The target was a winged helix-turn-helix domain-containing protein from Dokdonella, possibly a single domain of it. Its binding site comprised helical residues, including D36, L39, Y40, E43, N44, E53, A56 and A57, bordered by strand residue R19 and loops bearing R2, R16, R47 and G60 to V62.

Target sequence: MRSPITYLFDDFRLDRSARELRRDGVPVTVPTRVFDCLLYLIENRERAVGRDELVAALWGRVDVSDAQLGQIVLRARRAIGDDGNDQRYIRTMPKFGYRWLA

Starting nanobody: QVQLQESGGGLVQAGGSLRLSCVASGRTLDLNLNVWFRQAPGKERKFVAAIKDGGPTYAESVKGRFTISRDNAKNTVHLQMNSLKPEDTAVYYCHSFDFGEGRQYWGKGTQVTVSS

A model of the two together, with the target as the first chain:
């Protein structure tokens, strides 16, 4: 079954094909890699996404440090009002990767 | 509409080789993330290898034995599997993720069986 064109959570709207994130109808500007991080995790929300898979998806290469990946995830959390303590939407799966929580 | 078709699976003895192919129709693969996953009986689907513009990525369990490649002229992604082991036995799935449209595509899978 195909995912809906728009994914809604809290006061956010992520439009898949328009590649737009909005909060209360107002665009939230994020870098391409941050948007792709959100998009990929949301579209794969039925499972955890491992580090190597996510790095491949976001960079297309393996020469990416844990700090670089961590920065993208941190910025993705900030863009949607999430954080590393509560992890309401992006959960860290220790020693594995990350998962989007419904 | 994109359709993915895997081929090249089969029965092979340990130490042998197989070459899987995934042919796309309806849309080019060259701008997508292309991934091979595998699923052993009773287990969850697992990442094997991926290819994007920046090159290939591999799961640790297959590094040095498997090679993913893309032939843009034939709109095909390949997985060359060498030095096969019984634990490589699984259904192998071709996956493509289009970041431009936020859509994912899956093939129906091809069975790989490695006997000792």
């Amino acid at each position: 079954m195909r995912s809906p064109i728009t994914y809604l959570f809290d006061d956010f709207r992520l439009d898949r094909s328009a590649r737009e994130l909005r909060r209360d109808g107002v665009p939230v500007t994020v870098p391409t890699r941050v948007f792709d991080c959100l998009l990929y995790l949301i579209e794969n929300r039925e499972r955890a996404v491992g580090r190597d898979e996510l790095v491949a998806a976001l960079w297309g290469r393996v020469d990416v440090s844990d700090a670089q990946l961590g920065q993208i995830v941190l910025r993705a959390r900030r863009a949607i009002g999430d954080d590393g303590n509560d992890q309401r939407y992006i959960r860290t799966m220790p020693k594995f990767g990350y998962r989007w929580l419904a | 509409q994109v359709q993915l078709q895997e081929s090249g699976g089969g029965l092979v003895q340990a130490g042998g080789s197989l070459r899987l192919s995934c042919v796309a129709s309806g849309r080019t693969l060259d701008l997508n993330l292309n991934v091979w996953f595998r699923q052993a009986p009773g287990k969850e689907r697992k990442f094997v290898a991926a290819i994007k513009d920046g090159g290939p990525t591999y799961a640790e369990s297959v590094k040095g034995r498997f090679t993913i490649s893309r032939d843009n002229a034939k709109n095909t992604v390949h997985l060359q599997m060498n030095s096969l082991k019984p634990e490589d036995t699984a259904v192998y799935y071709c996956h493509s993720f289009d970041f431009g449209e936020g859509r994912q595509y899956w093939g129906k899978g091809t069975q790989v069986t490695v006997s000792s």

Residues were numbered sequentially along each chain, without an antibody numbering scheme, and all mutations were in the nanobody. Structures and effects were predicted computationally and may differ from real binding.

## Mutant 1

With F99→M + G100→Y + R103→Y + Q104→Y in CDR3, predicted affinity fell sharply from that of the starting design. No reliable pose emerged. F99 had rested against target D36, Y40 and A57, and Q104 had hydrogen-bonded to the backbone of target E43, but no one mutation could be blamed.

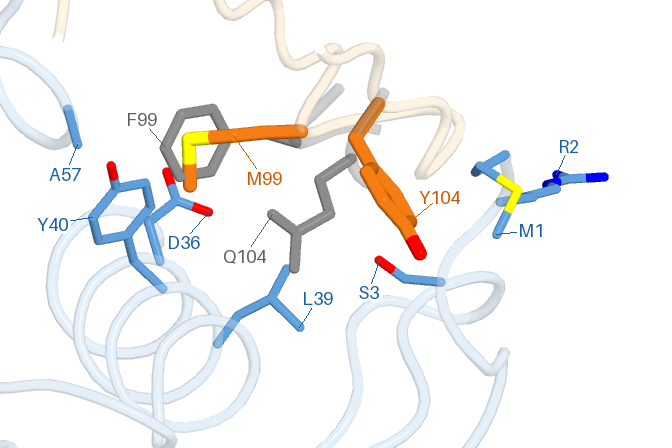
F99→M and Q104→Y near target R2, D36 and Y40, with old side chains gray, new ones orange and target residues blue. Dashes in these pictures mark polar contacts in a single prediction; the text counts only contacts that most of the models share.

## Mutant 2

Y58→F + F97→L + E101→I + R103→L was expected to hurt greatly. The nanobody could not be placed with confidence. Of the replaced residues, CDR3's F97 had been the most closely packed, against target L39, Y40 and E43, so losing its ring may have contributed.

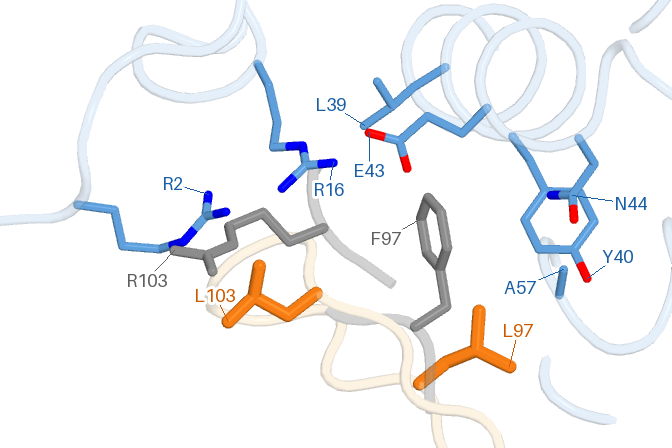
F97→L and R103→L near target R2, R16, L39, Y40 and E43.

## Mutant 3

For K52→S + G55→P + G102→R + R103→Y, predicted affinity decreased steeply. The binding mode became uncertain. In CDR2, K52 and G55 had hydrogen-bonded to the backbones of target A57 and G60, respectively. Proline lacks an amide hydrogen and restricts the backbone, which may have disturbed this loop.

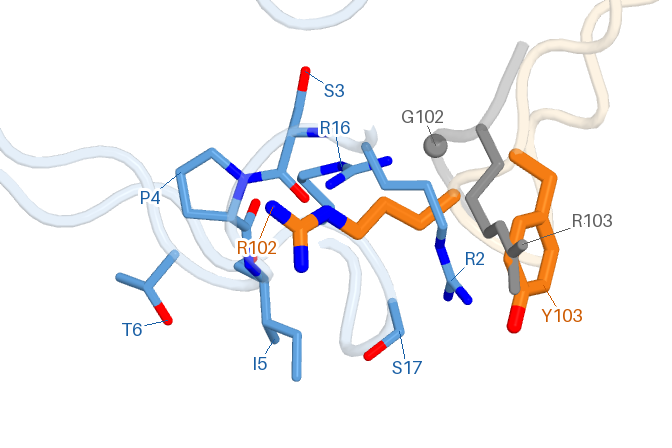
G102→R and R103→Y near target R2, R16 and S17, with the mutant overlaid on the earlier pose.

## Mutant 4

R103→I alone caused a large fall in predicted affinity. This CDR3 arginine had sat near the similarly charged target R2 and R16, whereas isoleucine only grazed R16. Removing an apparent repulsion would ordinarily help, so the contacts did not explain the result.

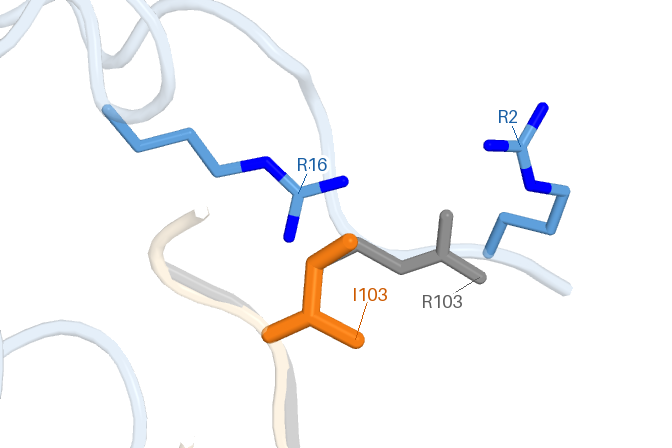
R103→I beside target R2 and R16.

## Mutant 5

L33→I + K52→F + H95→D + G102→D was expected to hurt severely. No dependable complex was obtained. CDR1's L33 had packed against target Y40, A56 and A57, and G102's backbone had bonded to target R16. Altered packing or the added negative charges could have been responsible.

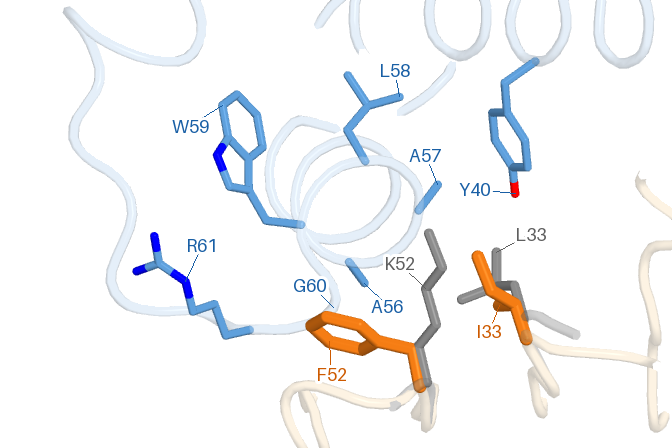
L33→I and K52→F near target Y40, A56, A57 and G60, with the mutant overlaid on the earlier pose.

## Mutant 6

Predicted affinity decreased sharply with R103→W. Tryptophan lay against target R2, replacing the apparent repulsion with packing, yet this large aromatic was no more a substitute than isoleucine. Arginine's advantage remained unexplained.

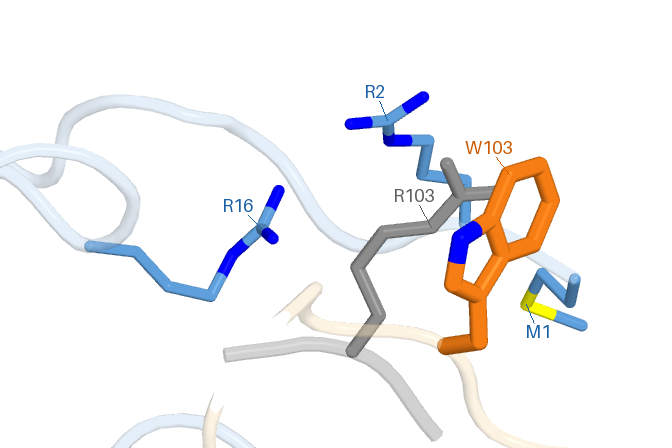
R103→W beside target M1, R2 and R16.

## Mutant 7

With Q104→S in CDR3, predicted affinity rose, making this mutant the running best. Glutamine had bonded to the backbone of target E43. Serine contacted E43 through its own backbone and added a hydrogen bond to target N44, suggesting that a short polar side chain fitted this helix end better.

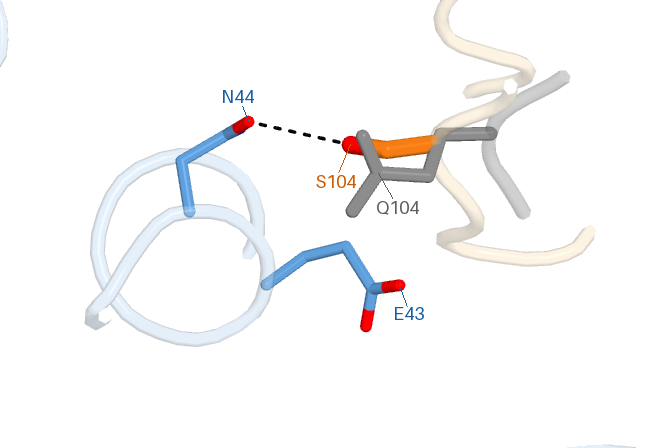
Q104→S beside target E43 and N44.

## Mutant 8

G54→D + T57→I + G102→P + R103→Y, added to mutant 7, was expected to hurt greatly. Its placement was unresolved. CDR2's T57 had packed against target A56 and V62, while R103 now leaned on target R2. Replacing flexible glycines may also have strained the loops.

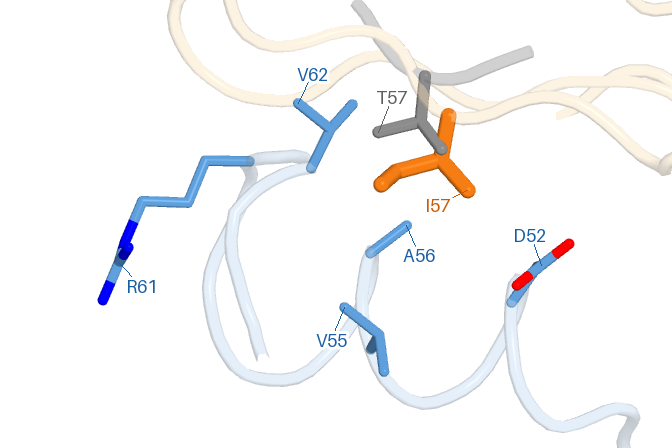
T57→I near target D52, A56 and V62.

## Mutant 9

Predicted affinity fell steeply with R27→W + L33→M + G102→W + R103→S. M33 preserved leucine's contacts, but neither W27 nor S103 engaged the target consistently. W102 spread across target R16, D36, L39, Y40 and E43. Meanwhile, nanobody F97 lost target L39, and F99 lost both target D36 and its backbone bond to target R19. The tryptophan may have crowded out these phenylalanines, although losing R103 could itself have sufficed.

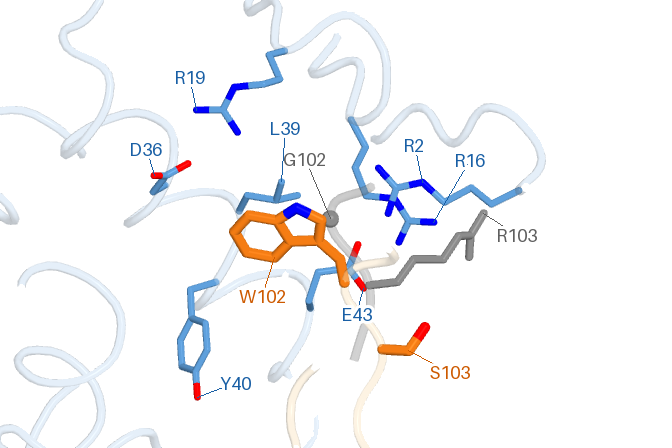
G102→W and R103→S near target R2, R16, D36, L39 and Y40.

## Mutant 10

F97→R produced a large decrease in predicted affinity. The nanobody adopted a different pose, with arginine touching target A57 and bonding to its backbone. The surface formed by target L39, Y40 and E43 apparently suited a nonpolar ring better than a flexible, charged chain.

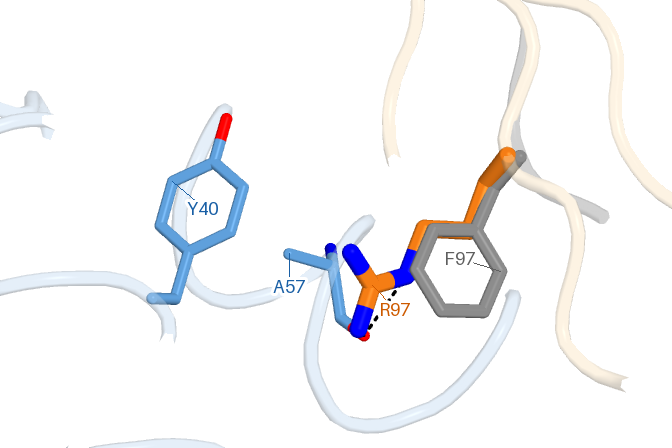
F97→R near target Y40 and A57, with the old nanobody overlaid on the new pose.

## Mutant 11

P56→V + T57→G in CDR2 was expected to help, and joined Q104→S in the running best. Proline had only brushed target V62, whereas valine formed a backbone-to-backbone hydrogen bond with target G60, plausibly using its newly available amide hydrogen. Glycine gave up threonine's packing. Nanobody K52 traded its bond to target A57 for packing, and H95 gained a hydrogen bond to target Y40. The mutations were not tested separately.

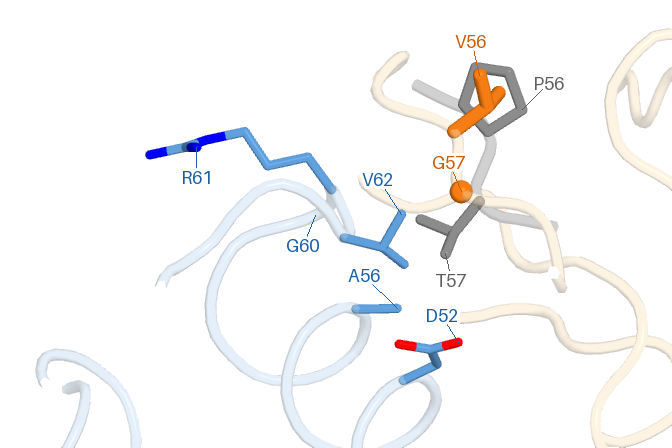
P56→V and T57→G near target A56, G60 and V62.

## Mutant 12

With Y58→F + R103→G, predicted affinity fell far below that of mutant 11. F58 retained tyrosine's light contact with target D52 and V62, while G103 lost the packing against target R2. Given the earlier single mutants, position 103 was the likelier cause.

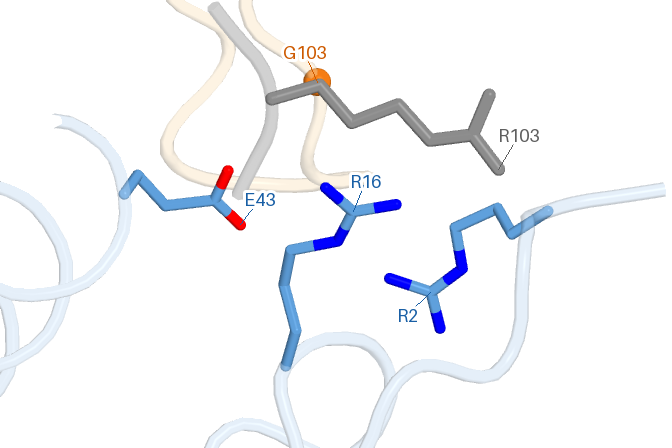
R103→G near target R2, R16 and E43.

## Mutant 13

A large decrease in predicted affinity followed K52→R + F97→S. No credible pose remained. K52 had lain against target A57 and G60, and arginine preserved its charge, whereas serine removed F97's ring from target L39, Y40 and E43. The latter seemed more disruptive, but was not isolated.

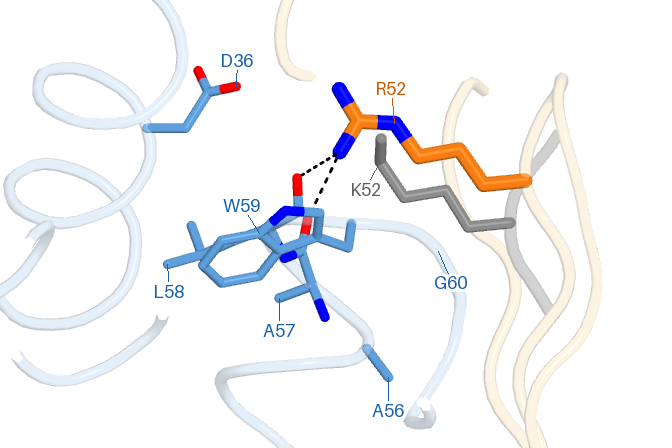
K52→R near target A56, A57 and G60.

## Mutant 14

Predicted affinity increased with T28→I + L29→D + G55→R + H95→F, and all four were carried into the running best. The CDR1 positions 28 and 29 made no lasting contact before or after. G55 had by then only skimmed target G60. Arginine packed against it and bonded to the backbone of target W59, despite the nearby positive charge of target R61, while nanobody K52 lost contact with G60. In CDR3, F95 replaced histidine's hydrogen bond to target Y40 with aromatic packing. Either R55 or F95 could have driven the gain.

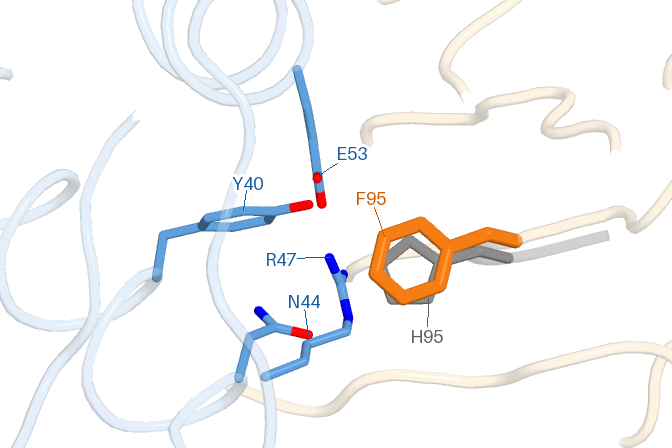
H95→F near target Y40, N44 and R47.

## Mutant 15

F95→R was expected to hurt relative to mutant 14. Arginine gave up packing on target Y40, bonded to target N44 and brought positive charge near target R47. Nanobody S104 lost its own bond to N44, and W106 lost contact with R47, suggesting that the new bond merely displaced useful interactions.

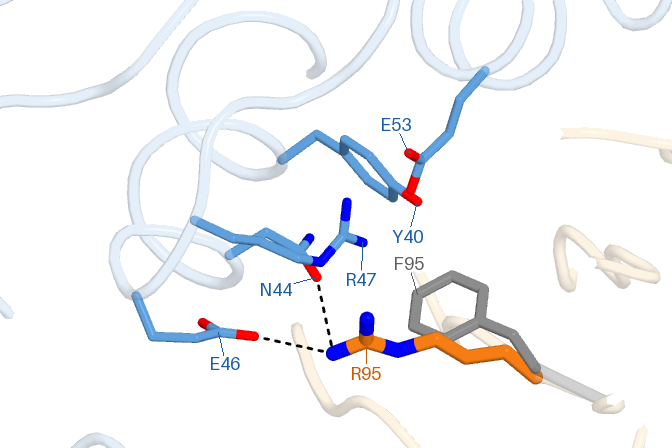
F95→R near target Y40, N44 and R47.

## Mutant 16

On F97→L, predicted affinity fell sharply. The packing against target L39, Y40 and E43 gave way to an undetermined pose. Because leucine is also nonpolar, the ring's size and flat shape probably mattered as well as its hydrophobicity.

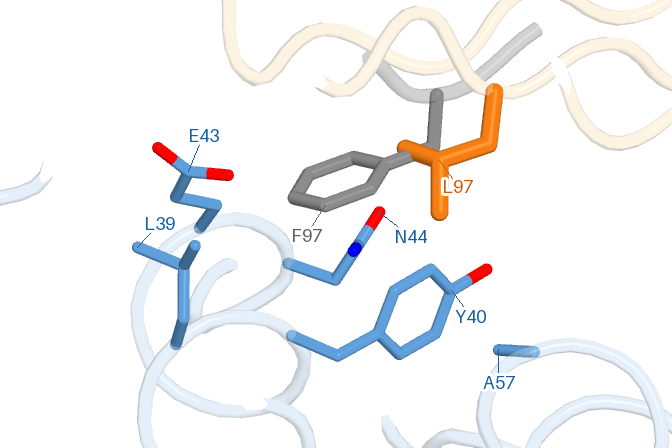
F97→L near target L39, Y40 and E43.

## Final design and target preferences

Mutant 14 was the best overall, with a confidently modelled interface and far higher predicted affinity than the start. It carried T28→I + L29→D + G55→R + P56→V + T57→G + H95→F + Q104→S.

Final nanobody: QVQLQESGGGLVQAGGSLRLSCVASGRIDDLNLNVWFRQAPGKERKFVAAIKDGRVGYAESVKGRFTISRDNAKNTVHLQMNSLKPEDTAVYYCFSFDFGEGRSYWGKGTQVTVSS

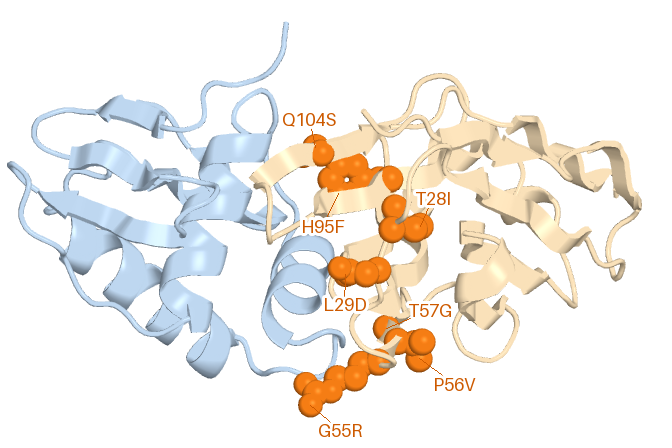
The final complex, with the target pale blue, the nanobody pale orange and side chains differing from the start as orange spheres.

The predictions favored a nonpolar, largely aromatic cluster around target Y40, built from nanobody L33, F95, F97 and F99, with the clearest evidence for phenylalanine at 97. Framework F37 and F47 packed against target E53, and W106 against target R47, although none was varied. At the edges, the favored designs had a small polar residue at 104 for target N44, and R55, V56 and G57 in a CDR2 that hydrogen-bonded to the backbone of target W59 and G60.

The predictions argued against arginine at 95, against leucine or arginine at 97 and, less conclusively, against replacing G102. They also favored keeping R103 despite its positively charged neighbors on the target, since every mutant lacking it had far lower predicted affinity.